# Editing a nanobody against TrmB

The target is the sugar-specific transcriptional regulator TrmB from Halolamina, possibly a single domain of it: MSMAHDPRGPSNIEPEVFEALWRLYRSGETDLLDGGVPTPRLARELGRTRKTVYGVLQRLEAQGVVTQVHGAAPENYRARLSWAPVALLNGGEER

The starting binder is a nanobody of 113 residues: EVQLVESGGGVVQPGGSLRLSCVASRITVSRSAMAWYRQTPGNQRDWLATIFPSGSTFYADSVKGRFTVSRDNAKNTVYLQMNSLRPEDTALYYCRDFYNNYWGQGTLVTVSS

In silico complex, binder last:
């Protein structure tokens, strides 16, 4: 039995993931080229597995409050998708 | 199912203040990410402020330093304190619950001399 990881975690993990995404995105801890916050960074912030955090992000995405955006990883400049809160993509300002 | 009822809007002169209230039912505001938005005719709704269960708050640059989001958990109510109001703050103001993706019906704020 390999039960060291419970991908669902405690029942209130969704607010923690969403707040961490919001905090990290707003502070600029994002991928290059207008990217978002990658799942591994959120997992480190929360002390949770990447699988658990990704599952929560997918549920939040299904609710329309987060989305994946294109960017480039700062460590190797490779293209990847990362996460952003939908509310912050236009900054609340008209362009 | 979830209901969010905004109130406190009205007519105020430039430089004035208003406090908006958002009373929630069937959710606990202290366990949800709650936000304020506003909308002018012909435009999309603009995000203004968010309060998280932790008590952390975030603001759009356009209102930072003038608006404050807070909550009273005993009353299950979220507030938006608006100071130094300007004519461009005239809008319909909405409360939003991110986790259930619910919106209130809005409360109108008119800032005019």
């Amino acid at each position: 039995m390999s039960m060291a990881h419970d991908p669902r975690g405690p029942s209130n993990i969704e607010p923690e993931v969403f707040e961490a995404l919001w905090r990290l995105y707003r502070s600029g801890e994002t991928d290059l080229l207008d990217g978002g916050v990658p799942t591994p960074r959120l997992a480190r912030e929360l002390g949770r597995t990447r699988k658990t955090v990704y599952g929560v992000l997918q549920r939040l995405e299904a609710q329309g409050v987060v989305t994946q955006v294109h960017g480039a990883a700062p460590e190797n400049y490779r293209a990847r998708l990362s996460w952003a809160p939908v509310a912050l993509l236009n900054g609340g300002e008209e362009r | 199912e979830v209901q969010l009822v905004e109130s406190g809007g009205g007519v105020v002169q430039p430089g004035g203040s208003l406090r908006l209230s958002c009373v929630a039912s069937r959710i606990t505001v202290s366990r949800s990410a709650m936000a304020w938005y506003r909308q002018t005719p012909g435009n999309q709704r603009d995000w203004l402020a968010t309060i998280f269960p932790s008590g952390s708050t975030f603001y759009a640059d356009s209102v930072k330093g003038r608006f404050t989001v807070s909550r009273d958990n005993a009353k299950n109510t979220v507030y938006l304190q608006m100071n130094s109001l300007r004519p461009e703050d005239t809008a319909l103001y909405y409360c939003r619950d991110f986790y259930n993706n619910y919106w209130g019906q809005g409360t109108l704020v008119t800032v005019s001399s």

Residues are numbered sequentially along each chain, not by an antibody scheme. The structures here, and every judgment of whether an edit helps or harms binding, come from computation rather than measurement.

The site centres on a helical stretch of the target that presents nonpolar P15, F18 and W22 beside charged E19, R23 and R26. Target V65, A87 and L88 extend this surface. The binder covers the nonpolar residues with A33 in CDR1, framework W47, T50, F52, P53 and F58 in CDR2, and F98 and Y99 in CDR3. Binder S54 and S56 hydrogen-bond to target E19, while target R26 takes a hydrogen bond from the backbone of binder Y59 and a salt bridge from binder D61.

Each design is made from, and compared with, the best one so far, called the parent. Edits always name binder residues.

## Y59W

For Y59W, the prediction is much weaker binding than the parent's. In the parent, this CDR2 residue hydrogen-bonds to target R26 through its backbone. Tryptophan has the same backbone, yet the variant cannot be placed reliably on the target. The larger ring may disturb its surroundings, but the contacts do not establish a cause.

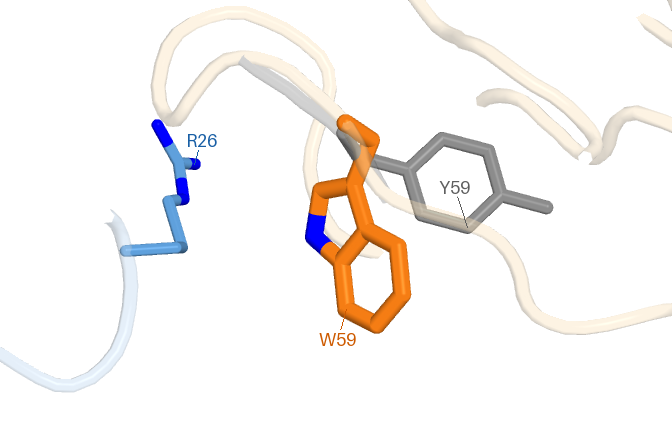
Y59W near target R26, with the variant laid onto the parent's pose; in the close-ups, old side chains are gray, new ones orange and target residues blue. The close-ups each come from a single predicted structure, whose polar contacts are dashed; the text goes by what most predictions agree on, which may be fewer bonds.

## F52Y

When F52Y is applied, modelled binding weakens sharply. Binder F52 lies against target F18, E19 and W22, at the heart of the site. Tyrosine adds only a hydroxyl, but no dependable complex emerges. A plausible inference is that this snug position has neither room nor a partner for the polar group.

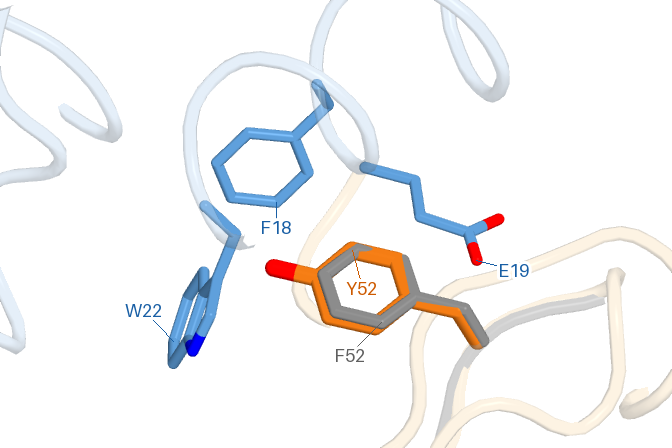
F52Y laid onto the parent's pose, with target F18, E19 and W22.

## Y59F

Predicted binding after Y59F is about unchanged. The backbone hydrogen bond to target R26 survives, although binder W47 loses touch with target A87. The hydroxyl at 59 thus appears dispensable, and a ring of the original size is tolerated where tryptophan is not. With nothing gained, the parent keeps Y59.

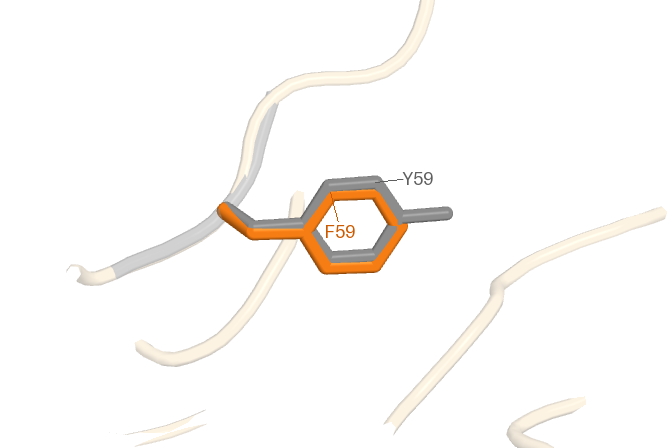
Y59F, with the old binder laid onto the new pose and no target residue close enough to draw.

## A33M

A33M is worth a look because it greatly impairs predicted binding. The methyl group of A33 in CDR1 already reaches target F18, and with methionine there is no convincing binding arrangement. Where the smallest nonpolar side chain makes contact, a long one probably crowds the partners apart.

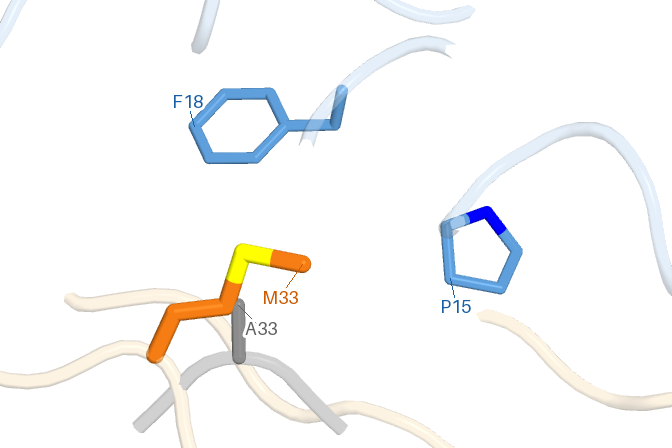
A33M beside target P15 and F18.

## T50V/F58L

The computed verdict on T50V/F58L is a large loss against the parent. Both CDR2 residues rest on target W22, and F58 also reaches R23 and R26. The edits remove a hydroxyl and an aromatic ring, and the complex is no longer modelled with confidence. Since they come together, neither can be singled out.

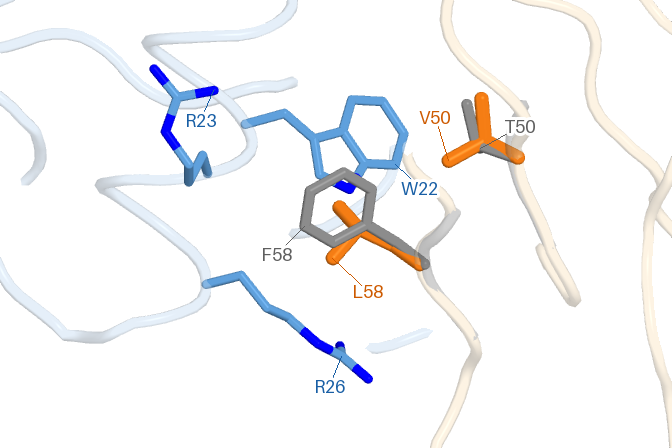
T50V/F58L laid onto the parent's pose, with target W22, R23 and R26.

## F98L

With F98L in place, the hold on the target should strengthen, according to the model. Leucine in CDR3 keeps phenylalanine's contacts with target F18, W22 and A87 but gives up V65, and the binder shifts. Binder Y37 and R96 now hydrogen-bond to the backbone of target A87 and G92, respectively, and binder Q44 meets target N90. Binder W47 leaves target A87, and Y99 leaves target P15.

The smaller side chain seems to let the nanobody settle where it can reach the target's C-terminal segment. F98L is carried forward.

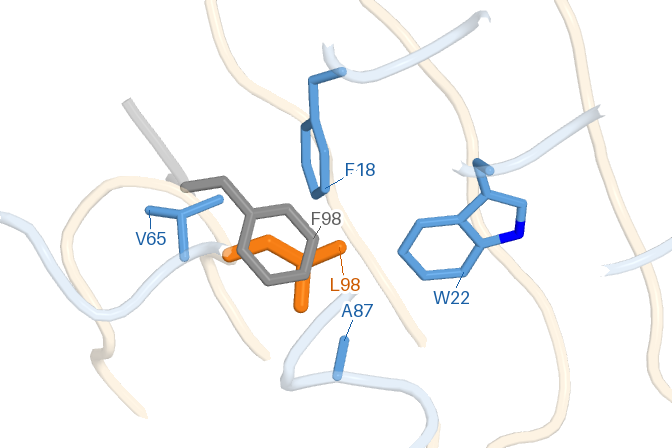
F98L among target F18, W22, V65 and A87.

## Y99N

Binding after Y99N is predicted to improve. In the parent, this CDR3 tyrosine lies on target F18, whereas asparagine only grazes F18 and V65. Binder Q44 also loses target N90. These thinner contacts do not explain the gain, though tyrosine may fit poorly after the shift. The parent now carries F98L/Y99N.

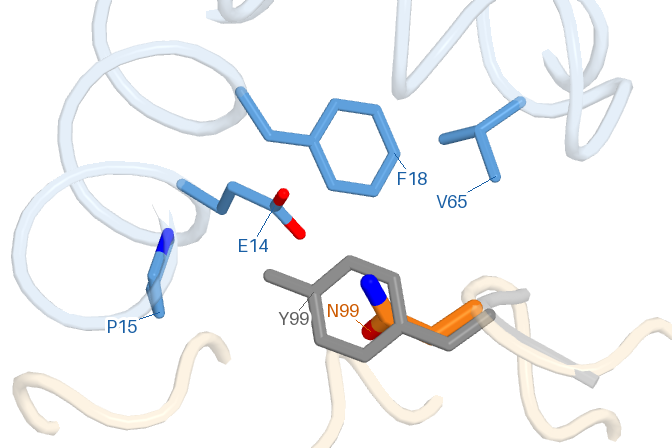
Y99N with target E14, P15, F18 and V65.

## S54I/L98R

S54I/L98R deserves attention because it severely reduces expected binding, leaving no trustworthy model of the complex. Isoleucine cannot make the hydrogen bond from binder S54 to target E19. Arginine brings a charge to where L98 nestles among nonpolar target F18, W22 and A87. Either could be costly, and this design cannot separate them.

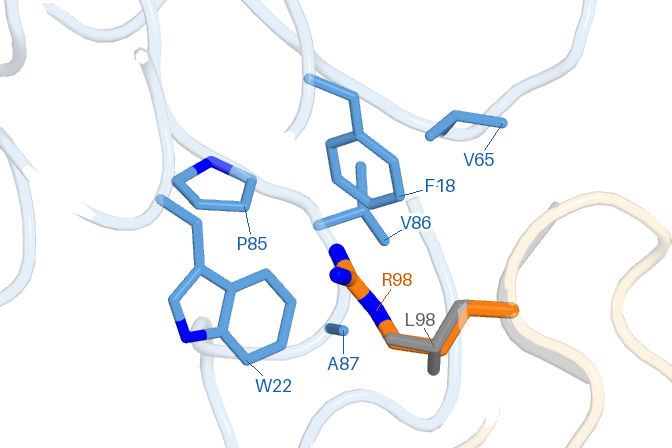
L98R laid onto the parent's pose, with target F18, W22, V65, P85, V86 and A87.

## F58V/N99M

For F58V/N99M, the predicted result is binding far below the parent's. Binder F58 by now spans target E19, W22 and R23, but the shorter valine reaches only W22. Methionine at 99 makes fuller contact than asparagine, with target E14, P15 and F18, and binder P53 settles on P15.

Elsewhere, binder Y37 and L98 both lose target A87, and the salt bridge from binder D61 to target R26 breaks. The new packing apparently fails to repay these losses, which cannot be assigned to either edit alone.

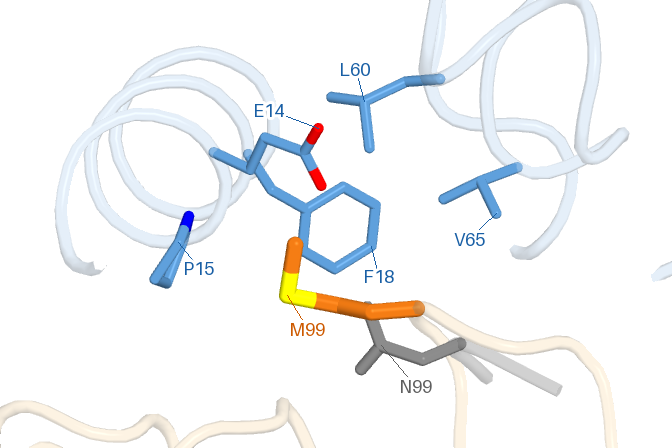
N99M with target E14, P15, F18, L60 and V65.

## N99F

When N99F is applied, predicted binding stays about level. Where asparagine only brushes the surface, phenylalanine lies against target P15, F18, L60 and V65, and binder P53 also closes on P15. More contact need not make a better design: burial at 99 appears to count for little by itself. The parent retains N99.

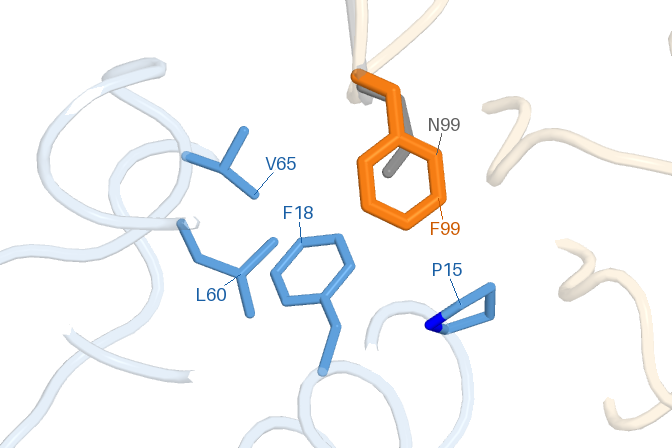
N99F against target P15, F18, L60 and V65.

## L98F

Modelled binding after L98F is greatly reduced. The restored ring keeps target F18 and W22 but trades A87 for V65, and the binder moves again. Binder W47 regains target A87 and P53 gains target P15, but Y37 loses its hydrogen bond to the A87 backbone and F58 leaves target E19. This partly mirrors F98L, supporting the inference that leucine permits a better seating of the whole binder.

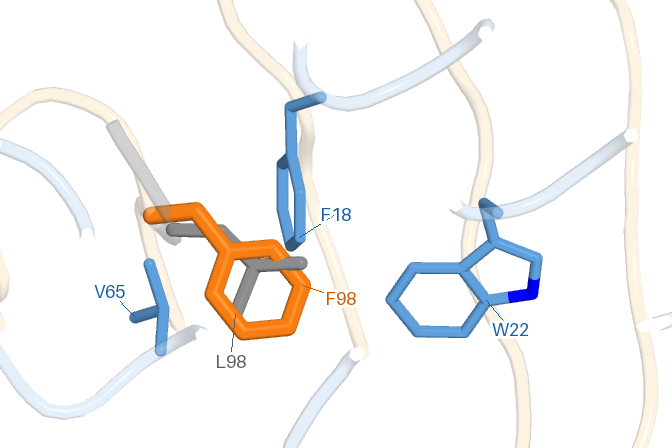
L98F, with the old binder laid onto the new pose, beside target F18, W22 and V65.

## F58M

F58M is instructive because it sharply lowers predicted binding. Methionine keeps phenylalanine's contacts with target W22 and R23 and loses only E19, a small change for so large an effect. A flexible chain may cover W22 less well than a flat ring, while offering no strong polar interaction in exchange.

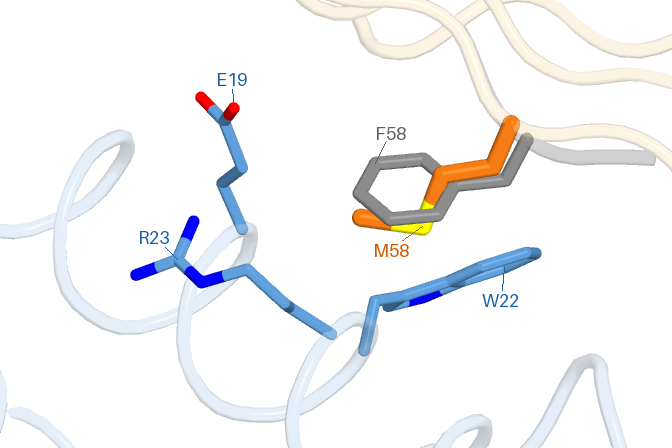
F58M with target E19, W22 and R23.

## F52Y

On the F98L/Y99N parent, the prediction for F52Y is again much weaker binding. Binder F52 still sits on target F18, E19 and W22, and tyrosine again yields no reliable complex. The same result in both backgrounds suggests that the objection to the hydroxyl is local.

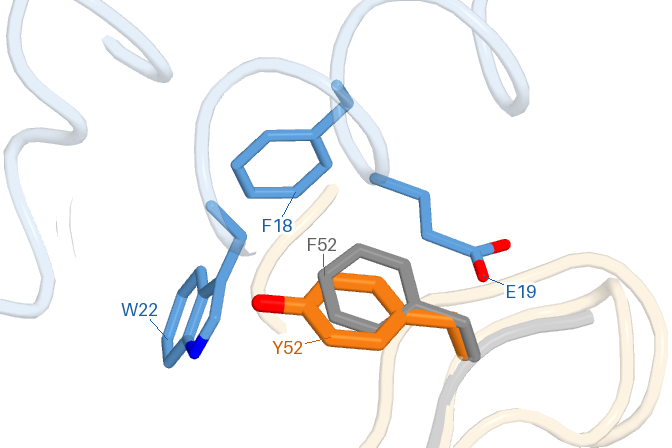
F52Y laid onto the parent's pose, beside target F18, E19 and W22.

## S54N

Once S54N is made, binding is expected to fall steeply. Serine hydrogen-bonds to target E19, whereas asparagine hardly reaches it. New packing of binder S56 on target E19 and binder N99 on target F18 does not compensate. Asparagine can donate hydrogen bonds too, so serine's advantage probably lies in its length and geometry.

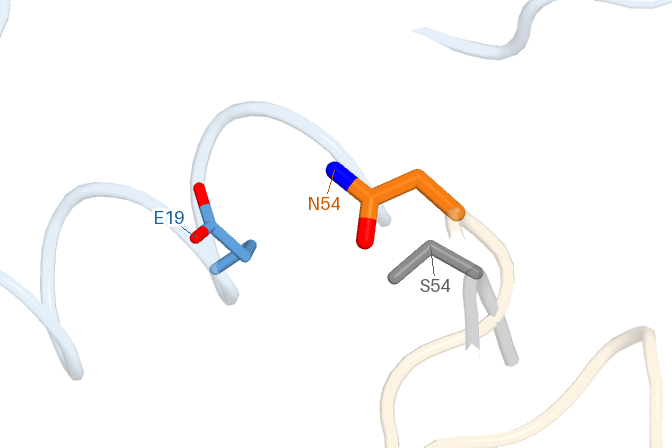
S54N next to target E19.

## P53A

Predicted binding after P53A is reduced. Proline makes only glancing contact with target P15, and alanine makes no lasting contact at all. Binder F58 also slips off target E19. Because proline restricts the backbone, its value may lie in shaping CDR2 for its neighbours.

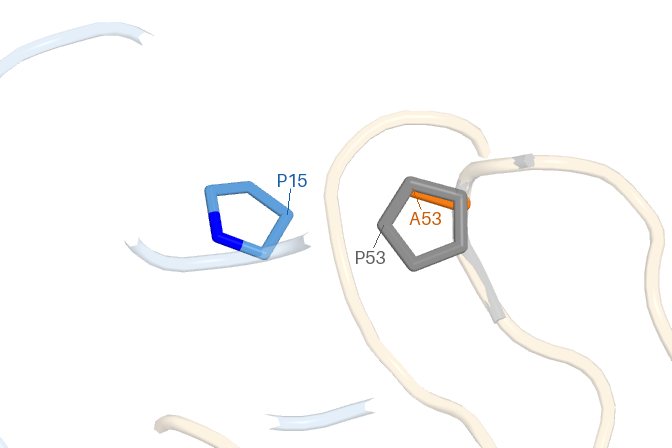
P53A near target P15.

## F58D/N99F

F58D/N99F merits a look because it improves predicted binding. Phenylalanine at 58 lay across target E19, W22 and R23. Aspartate still rests on W22, but also hydrogen-bonds to it and forms a salt bridge with target R26, which binder D61 relinquishes. F99 covers target P15 and F18 where asparagine had little contact, while binder Q44 and R96 lie against target N90 and G92, respectively.

N99F alone made little difference to this same parent, so the gain points to D58, at least in the company of F99. A carboxylate suits a spot between an indole NH and an arginine, offering bonds that leucine, valine and methionine cannot. Both edits are kept.

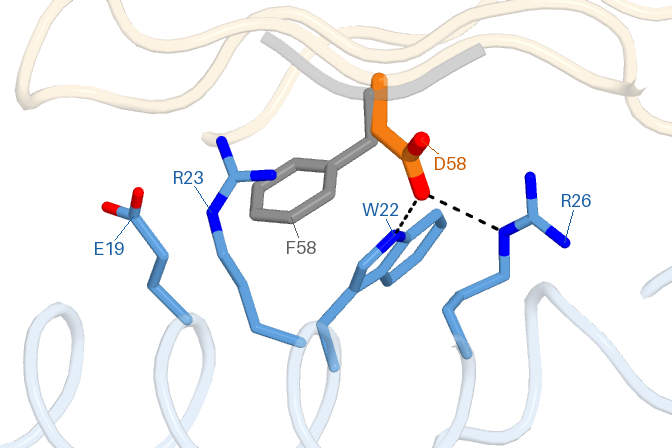
F58D with target E19, W22, R23 and R26.

## F52S

For F52S, the computed outcome is a large loss relative to the parent. Serine touches and hydrogen-bonds to target E19 but abandons F18 and W22. Binder S54 gains a backbone hydrogen bond to E19, and D58 draws against target R26. However, binder S56 loses its bond to E19, and L98 loses target F18. Rearranged polar contacts seem a poor substitute for a ring covering the aromatic centre of the site.

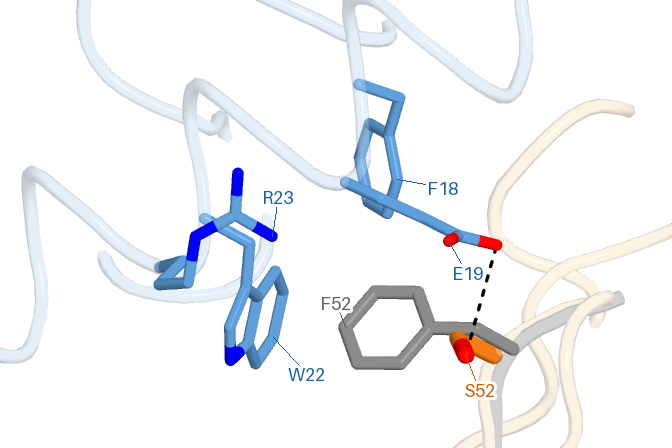
F52S with target F18, E19, W22 and R23.

## The resulting design

The best design differs from the start by F58D/F98L/Y99F: EVQLVESGGGVVQPGGSLRLSCVASRITVSRSAMAWYRQTPGNQRDWLATIFPSGSTDYADSVKGRFTVSRDNAKNTVYLQMNSLRPEDTALYYCRDLFNNYWGQGTLVTVSS

It is predicted to bind far better than the starting nanobody, and its interface is modelled with confidence. One possible strain remains, as binder K64 lies near the like-charged target R26.

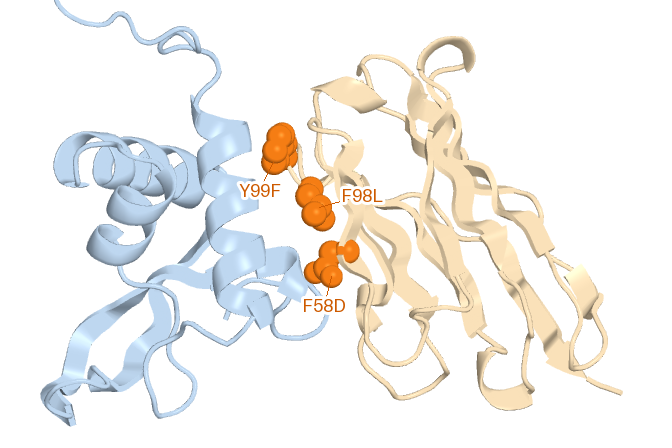
The final complex, with the target pale blue, the binder pale orange and the side chains that differ from the start as orange spheres.

## What this target wants

The predictions favor closely fitted nonpolar cover for target F18 and W22: phenylalanine at binder position 52, leucine at 98 and a small residue at 33, supported by W47 and T50. Leucine at 98 goes with a seating in which binder Y37 and R96 hydrogen-bond to the target backbone at A87 and G92.

Around this core, they favor short, well-placed polar groups. Binder serines 54 and 56 serve target E19, with P53 probably shaping their loop. Aspartate at 58, modelled alongside F99, engages both target W22 and R26. Position 59 binds R26 through its backbone and accepts tyrosine or phenylalanine, while 99 accepts asparagine or phenylalanine.

The predictions disfavor extra bulk at 33, 54, 59 and 98, tyrosine or serine at 52, alanine at 53, and methionine at 58. Designs with leucine or valine at 58, or arginine at 98, also fare poorly, although each carries a second edit.